# Fitting a minibinder to a HicB-like antitoxin domain

How can one small protein complement a surface where acidic side chains lie among aromatic rings and other nonpolar groups? Charges need partners or water, while greasy patches favor close cover. This is the challenge posed by our target, the HicB-like antitoxin of toxin-antitoxin system domain-containing protein from an unclassified Oribacterium. However plausible they seem, the structures and binding effects here are computed, not measured.

Target sequence: MAETNIVYPVIIKKDGDTYLVYVPDFDGMTEGTSLANAIEMARDYIGLACLEFDDRKEALPKMSTAEQAKMLAKEKADDEEFAFSDGEVTYVDLNLPKYKAQVRNQSVKKNCTLPQWLSEEAEEAGINFSKVLQDGLIAILRSRA

Starting binder, 81 residues: MEEFVIEHRGRVFRVVAELRDDALVVRVYDDSGRYLLEYRYKDGKIIFEGEDAPKYRAQFSGVTSRDFVLRLRRIARRLRQ

A model of the two together, with the target as the first chain:
Amino acid sequence: MAETNIVYPVIIKKDGDTYLVYVPDFDGMTEGTSLANAIEMARDYIGLACLEFDDRKEALPKMSTAEQAKMLAKEKADDEEFAFSDGEVTYVDLNLPKYKAQVRNQSVKKNCTLPQWLSEEAEEAGINFSKVLQDGLIAILRSRA
Amino acid sequence: MEEFVIEHRGRVFRVVAELRDDALVVRVYDDSGRYLLEYRYKDGKIIFEGEDAPKYRAQFSGVTSRDFVLRLRRIARRLRQ
């Protein structure tokens, strides 16, 4: 059985230095700092939204075509200040099983502060700070279980 | 401080926005008053901070409808006048 990516149309419109993204099938909106970042933000938005539908055991929205997406944007154009009906449409795909796995296993950056002597000695000894932190946190969490 | 109510995917949210240190601090509550998430918005950037940042980011798409984002952009413009 082949895993098929899900696909949804998005509408992207530049407003100043920001690329606004409308996702009609989810009635969602996000934004990016560049066209590439806007597409990345759209994919992440769709992925997170789909995870929410899965958590609620609800069917995903049906994919619109680009034409249907523009029609949906026109129906929502009662906001006189901004409209997506003249934006550029592109399709964004996503492998949902892979996205779920990535979200559950994603490493996060944590900033911390150490006494200078400790930081310098650990660096000179070649110690992997992330590994030590991870092992320490796991040990603490296991002791509380 | 500005606040508004939005509906997204059958859920109702109360949104509170406040200008602090040149950024818009946005807080979102559900209809029972439960605190859901917080972030800062500045110059088109959405910034999640603190220990709960990953949790808040994970909930973000569940509240950010077109209506939500456009209302916040209008508020941000008003508060910088």
């Amino acid at each position: 059985m082949a895993e098929t990516n899900i696909v949804y149309p998005v509408i992207i419109k530049k407003d100043g230095d920001t690329y606004l993204v409308y996702v009609p099938d989810f009635d969602g909106m996000t934004e990016g700092t560049s066209l590439a970042n806007a597409i990345e933000m759209a994919r992440d938005y769709i992925g997170l939204a789909c995870l929410e539908f899965d958590d609620r055991k609800e069917a995903l929205p049906k994919m619109s075509t680009a034409e249907q997406a523009k029609m949906l944007a026109k129906e929502k154009a009662d906001d006189e200040e901004f409209a997506f009906s003249d934006g550029e449409v592109t399709y964004v795909d996503l492998n949902l099983p892979k996205y779920k796995a990535q979200v559950r296993n994603q490493s996060v950056k944590k900033n911390c502060t150490l006494p200078q002597w400790l930081s310098e000695e650990a660096e000179e000894a070649g110690i992997n700070f992330s590994k030590v932190l991870q092992d320490g946190l796991i040990a603490i969490l296991r002791s509380r279980a | 401080m500005e606040e508004f109510v939005i509906e997204h995917r059958g859920r109702v949210f109360r949104v509170v926005a406040e200008l602090r240190d040149d950024a818009l601090v946005v807080r979102v509550y559900d209809d029972s008053g439960r605190y859901l998430l917080e972030y800062r918005y500045k110059d088109g950037k959405i910034i999640f901070e603190g220990e709960d940042a990953p949790k808040y980011r994970a909930q973000f798409s569940g509240v950010t409808s077109r209506d939500f984002v456009l209302r916040l952009r209008r508020i941000a413009r008003r508060l910088r006048q």

Every swap is in the binder. Each variant is built on and compared with the baseline, the best design so far, and its swaps carry forward only if it becomes the new baseline.

## The two binder helices and their neighbors

Problem 1. What happens with Ala58Ser + Arg73Glu, in helices 1 and 2 respectively?

Solution. Computed binding goes down sharply. In the baseline, Ala58 only grazes target Leu48, while Arg73 forms salt bridges with target Asp15 and Glu31 and rests against Leu20. The variant cannot be placed reliably on the target. Repulsion between Glu73 and those acids is a reasonable inference, though neither swap is tested alone.

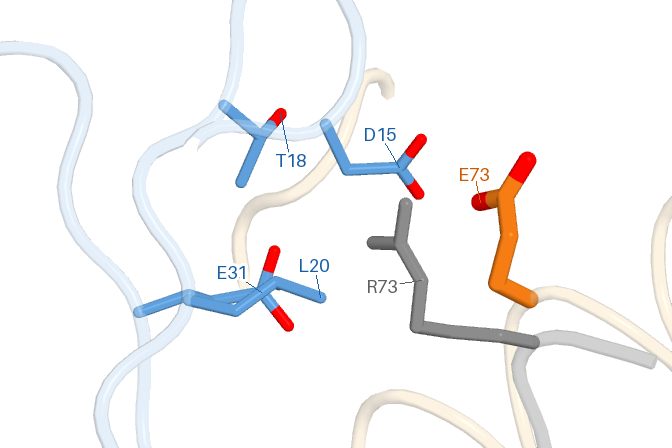
Arg73Glu, overlaid on the baseline pose, with the old side chain gray, the new one orange, and target Asp15, Thr18, Leu20 and Glu31 blue. Only one of the repeated predictions is pictured each time, with dashes for its possible hydrogen bonds; a bond that most other predictions lack is treated as absent in the text.

Problem 2. How does Lys45Arg + Ala58Arg fare, in strand 5 and helix 1?

Solution. It scores above the baseline and replaces it. Arg45 brushes target Thr33, where lysine had no lasting contact, and Arg58 reaches target Val103 as well as Leu48, both faintly. Elsewhere, binder Arg66 gains a salt bridge to target Asp78, while binder Arg74 loses its bridge to target Glu81. These mixed changes do not clearly explain the gain.

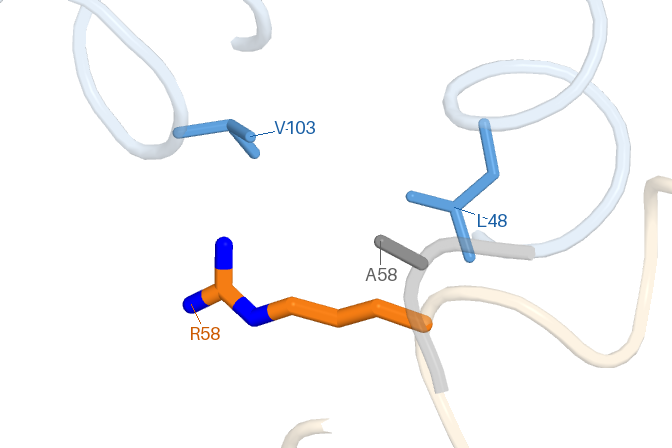
Ala58Arg with target Leu48 and Val103.

Problem 3. What does Thr64Ser + Arg66Tyr do where a loop leads into helix 2?

Solution. The modelled interaction gets stronger, and both swaps join the baseline. Ser64 keeps threonine's backbone hydrogen bonds to target Met29 and Tyr45 and adds a side-chain bond to the Met29 backbone. Position 66 gives up its salt bridge to target Asp78, but its packing spreads from target Tyr22 to Met29, Lys76, Phe82 and Phe84. A ring plausibly suits this aromatic patch, though either swap may contribute.

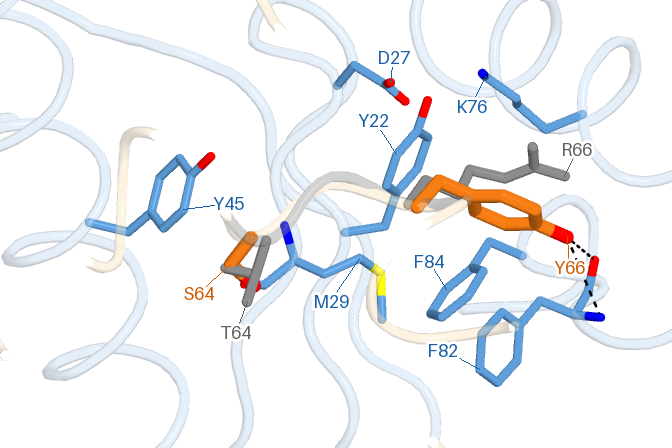
Thr64Ser + Arg66Tyr with target Tyr22, Met29, Tyr45, Lys76, Phe82 and Phe84.

Problem 4. What follows from Arg9Asp + Tyr41Leu + Arg45Met, in an early loop and strands 4 and 5?

Solution. The variant scores far below the baseline. Arg9 pairs with target Glu52, lies against Phe53 and hydrogen-bonds to Tyr45 and the Phe26 backbone; Asp9 merely skims target Arg56. Met45 loses the packing on target Thr33, while position 41 stays marginal. The charge reversal looks the likeliest cause.

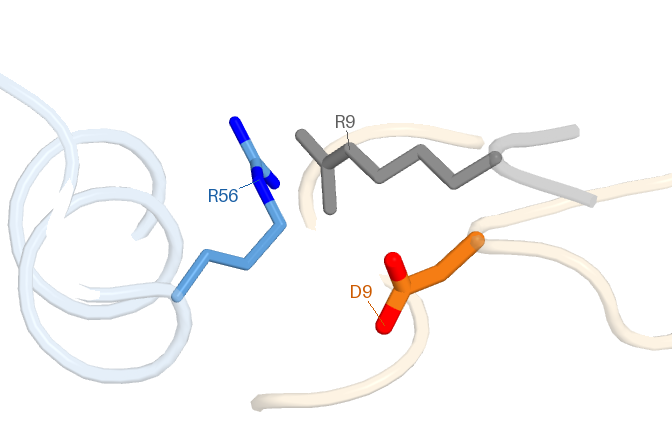
Arg9Asp with target Arg56, the old binder overlaid on the new pose.

Problem 5. How does Arg11Met + Arg58Met + Leu70Met + Arg74Leu perform, across strand 2 and both helices?

Solution. It is expected to reduce affinity greatly. Met58 lets go of target Leu48, position 70 trades target Phe82 for Asp79, and Leu74 loses arginine's light contact with target Asp79 and Glu81. Position 11 remains peripheral. Removing so much positive charge near an acidic surface may hurt, as may the lost nonpolar packing.

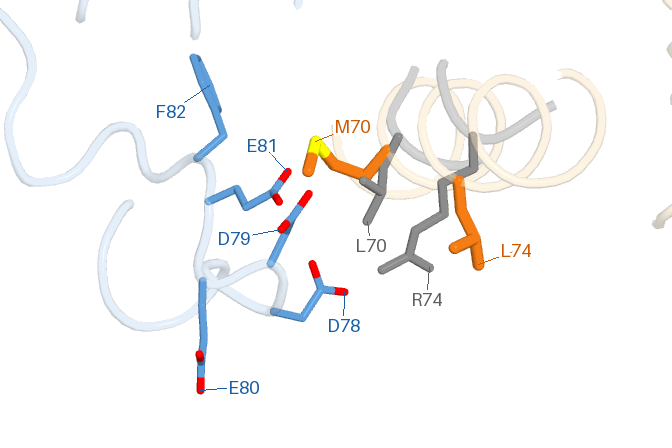
Leu70Met + Arg74Leu with target Asp78, Asp79, Glu80, Glu81 and Phe82.

Problem 6. What about Glu51Gln + Arg58Leu, in a loop and helix 1?

Solution. Computed binding is about unchanged, so the baseline stays. Neither residue at 51 holds the target, and Leu58 touches target Leu48 more lightly than arginine does. Binder Ser61 gains contact with target Ala49. A positive charge at 58 appears dispensable in this setting.

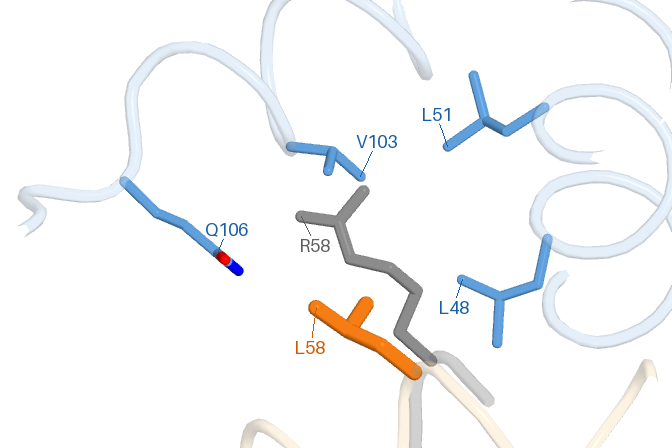
Arg58Leu with target Leu48, Leu51, Val103 and Gln106.

## Around target Asp27, Met29 and Tyr45

Problem 7. What comes of His8Arg + Tyr35Leu + Lys42Val + Asp43Asn, spread over the binder's strands and loops?

Solution. Computed binding goes up, making this the baseline. In strand 1, His8 simply leans on target Asp27. The longer, charged Arg8 forms a salt bridge with it and hydrogen-bonds to target Tyr45 and the Phe26 and Asp27 backbones. Binder Arg9 and Tyr66 give up bonds to target Tyr45 and Asp27, respectively. The other swapped positions have no stable target contact, so Arg8 is a likely but unproven contributor.

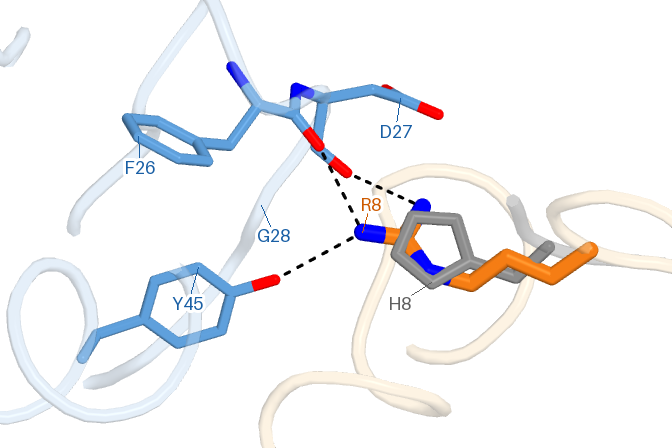
His8Arg with target Phe26, Asp27, Gly28 and Tyr45.

Problem 8. Where does Arg8His + Arg58Trp + Asp67Asn + Arg73Leu land, changing strand 1 and both helices?

Solution. It scores below the baseline. The binder shifts, and His8 keeps none of arginine's network. Position 58 leaves target Val103, and Leu73 retains packing on target Phe82 but cannot pair with Asp15. Position 67 stays out of contact, while binder Arg9 loses target Glu52 and Phe53. The lost charge pairs probably matter, but the swaps cannot be separated.

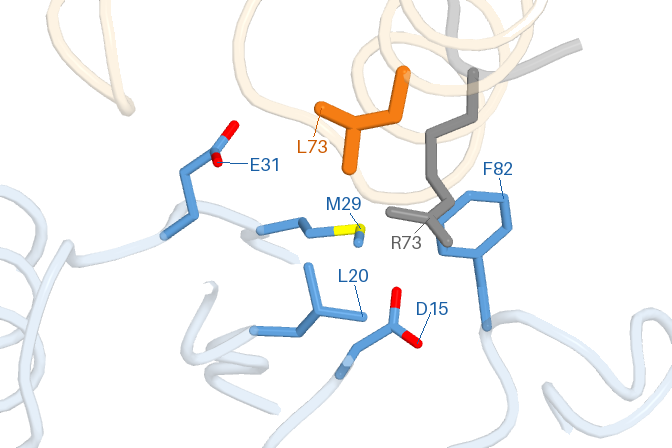
Arg73Leu with target Asp15, Leu20, Met29, Glu31 and Phe82.

Problem 9. How does the design respond to Ser61Tyr + Leu70Asn, one in each helix?

Solution. The modelled interaction gets much weaker. Ser61 nestles against target Tyr45, Leu48 and Ala49, hydrogen-bonding to Tyr45 and Ala49; tyrosine keeps only the packing on Tyr45 and Leu48. Asn70 still meets target Phe82, but the binder moves, and its Tyr66 and Val69 lose their packing on that ring. Tyrosine may be too bulky at 61, and asparagine too polar at 70.

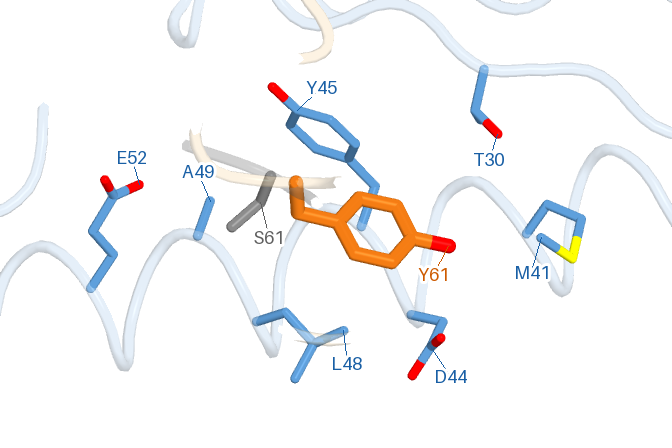
Ser61Tyr with target Tyr45, Leu48, Ala49 and their neighbors.

Problem 10. What is the effect of Gly62Leu + Tyr66Pro + Arg74Lys, all in the helices?

Solution. Computed binding goes down. Pro66 keeps target Tyr22 and finds Asp27, Met29 and Ala77, but abandons Lys76, Phe82 and Phe84. Lys74 retains the bridge to target Asp79 and adds Glu81, while Leu62 has no steady partner. The pose changes and binder Arg8 loses hydrogen bonds. Losing the ring at 66 plausibly outweighs the gains.

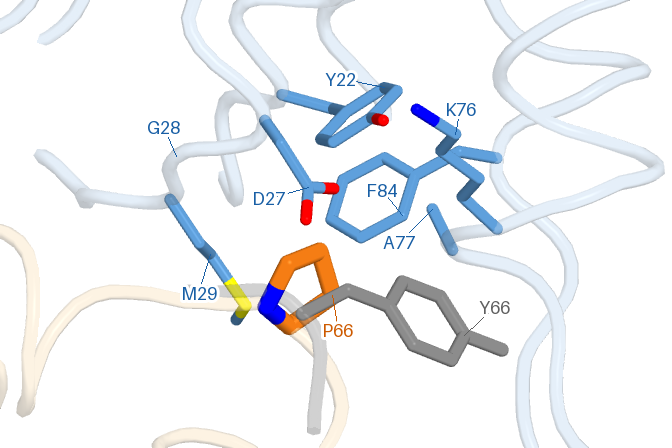
Tyr66Pro with target Tyr22, Asp27, Met29, Lys76, Ala77 and Phe84.

Problem 11. What does Asn43Gln + Phe60Ile + Val69Thr bring, in a loop and both helices?

Solution. These swaps are expected to reduce affinity. Gln43 just reaches target Thr18, and Ile60 loses phenylalanine's faint contact with target Met29 and Thr30. Thr69 sits against target Met29 and Phe82, as valine does. A hydroxyl may suit those nonpolar neighbors poorly, but the contacts leave the cause open.

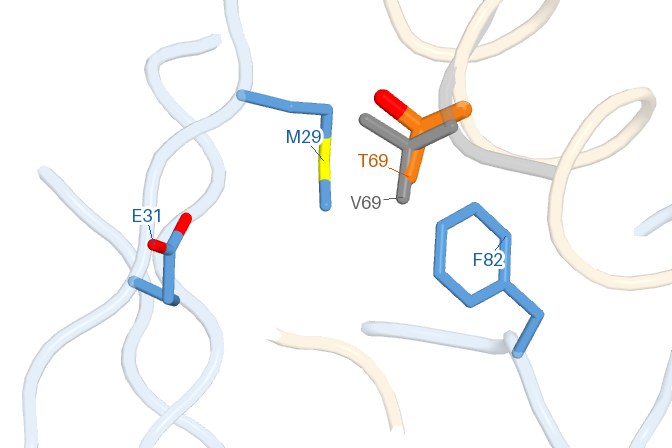
Val69Thr with target Met29, Glu31 and Phe82.

## The binder's sheet edge and helix faces

Problem 12. How does Tyr39Phe + Ile47Glu compare, in strands 4 and 5?

Solution. It scores level with the baseline and is not kept. Neither position engages the target before or after. Binder Tyr41 releases target Glu31, which bonds instead to the backbone of binder Ile46, and binder Arg45 stops packing against target Thr33. This edge seems to tolerate some rearrangement.

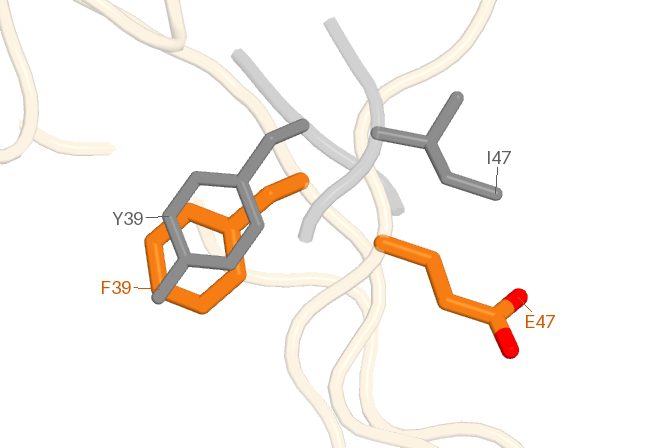
Tyr39Phe + Ile47Glu, with no target residue near enough to draw.

Problem 13. What results from Arg45Glu + Glu51Asn + Val69Ile, in strand 5, a loop and helix 2?

Solution. The modelled interaction gets weaker. Glu45 has looser contact with target Thr33, and Asn51 loses glutamate's glancing contact with target Lys109, Lys110 and Asn111. Ile69 keeps target Met29 and Phe82, and binder Arg73 even gains a bridge to target Glu31. No single contact accounts for the decline.

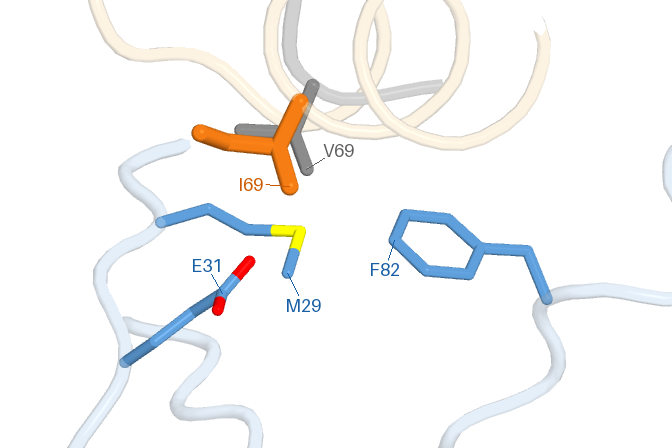
Val69Ile with target Met29, Glu31 and Phe82.

Problem 14. What happens with Gly62Leu + Asp67Glu, in helices 1 and 2?

Solution. Computed binding holds about steady, and the baseline stands. Leu62 rests on target Glu52, which glycine hardly reaches, while position 67 remains unengaged. Leucine's acceptance here suggests that the drop in variant 10 owes more to the other swaps there.

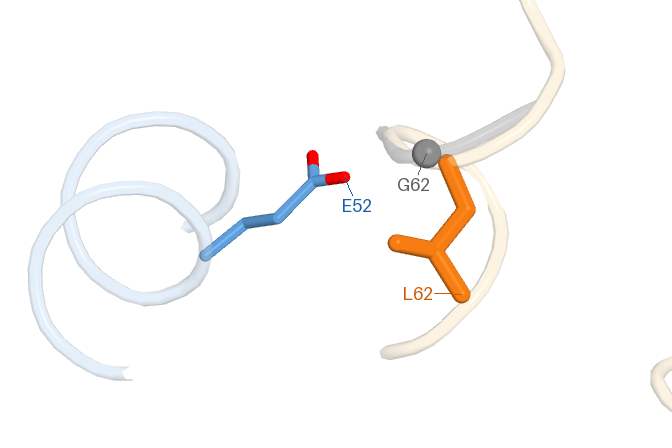
Gly62Leu with target Glu52.

## The approach to binder helix 1

Problem 15. How does Glu51Ser + Val69Ile fare, in the loop before helix 1 and in helix 2?

Solution. The pair scores below the baseline. Ser51 loses the light contact with target Lys109, Lys110 and Asn111, while Ile69 keeps valine's partners. Isoleucine may fit less well, or glutamate's attraction to the lysines may help. Glutamine at 51 is tolerated in variant 6, but on an earlier baseline, so both readings remain possible.

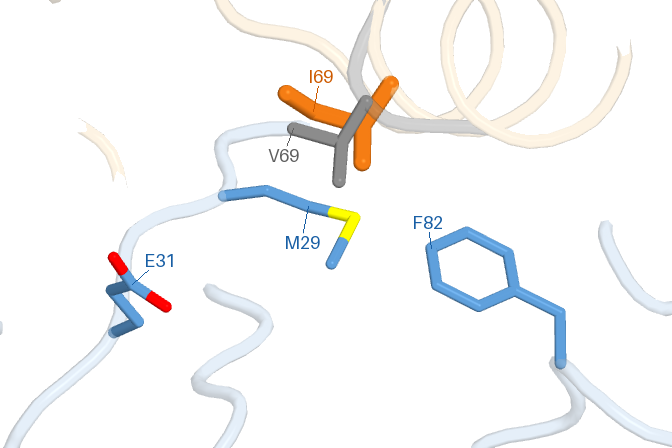
Val69Ile beside target Met29, Glu31 and Phe82.

Problem 16. What about Glu51Phe + Asp52Ser, both in that loop?

Solution. Computed binding goes down steeply. Neither new residue holds the target, whereas Glu51 lightly touches it. The binder repositions, and its Arg8 loses hydrogen bonds to target Phe26, Asp27 and Tyr45. The loop's acids might help orient the binder toward target Lys109 and Lys110, but the evidence is indirect.

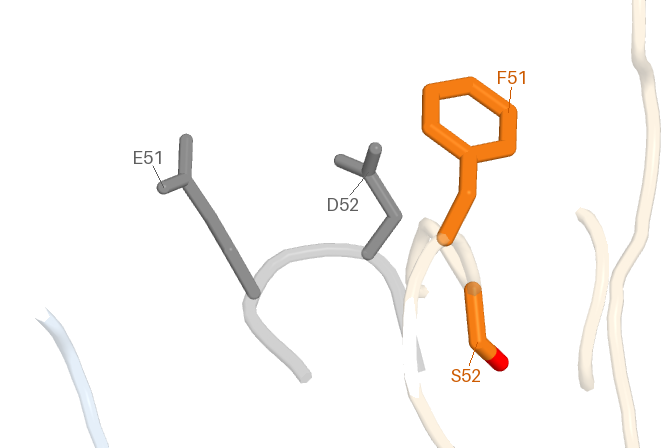
Glu51Phe + Asp52Ser, the old binder overlaid on the new pose, with no target residue near enough to draw.

Problem 17. What follows from Pro54Ala + Lys55Arg + Ile75Val, early in helix 1 and within helix 2?

Solution. The combination is expected to enhance affinity and becomes the baseline. Ala54 touches target Val108 less than proline does, and positions 55 and 75 have no lasting target contact before or after. Binder Arg57 gains a hydrogen bond to target Tyr99. A subtle adjustment of helix 1 is possible, but the swapped residues' own contacts do not explain the improvement.

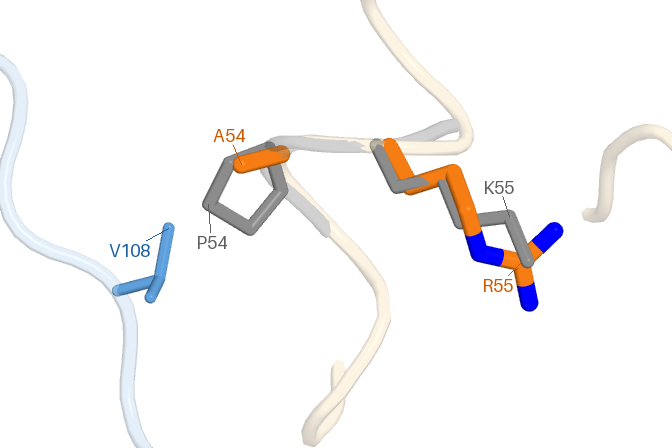
Pro54Ala + Lys55Arg with target Val108.

## The whole interface

Variant 17 is the best design overall, combining the swaps of variants 2, 3, 7 and 17. It scores far above the start, and its interface is predicted with confidence.

Final binder: MEEFVIERRGRVFRVVAELRDDALVVRVYDDSGRLLLEYRYVNGRIIFEGEDAARYRRQFSGVSSYDFVLRLRRVARRLRQ

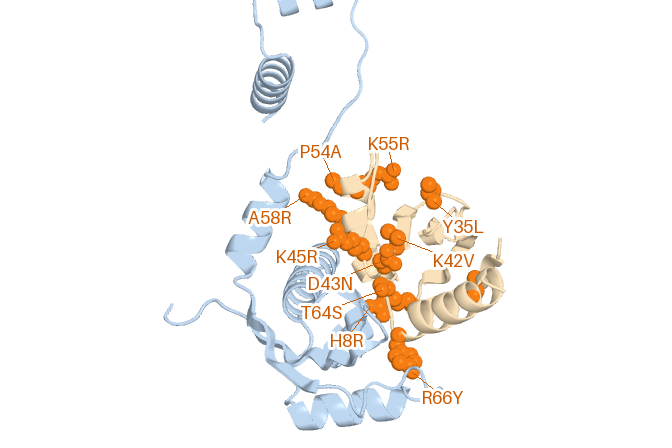
The final complex, with the target pale blue, the binder pale orange and side chains that differ from the start as orange spheres.

The predictions favor a close-fitting center with an aromatic anchor. Binder Tyr66 lies among target Tyr22, Lys76, Phe82 and Phe84, while nonpolar binder Val69 and Leu70 also cover Phe82. Small serines suit binder positions 61 and 64, the first against target Tyr45, Leu48 and Ala49, the second bonded to the backbone of target Met29.

Around that center, they favor positive side chains facing the target's acids. Binder Arg8, Arg9, Arg57, Arg73, Arg74 and Arg77 pair with target Asp27, Glu52, Asp44, Asp15, Asp79 and Glu81, respectively. Binder positions 39, 47, 62 and 67 appear more forgiving.

Because the swaps come in groups, the cautions are inferences. The predictions favor avoiding acids at binder positions 9 and 73, wholesale removal of arginines, a bulky ring at 61, proline at 66, threonine or isoleucine at 69, and loss of both acids at 51 and 52.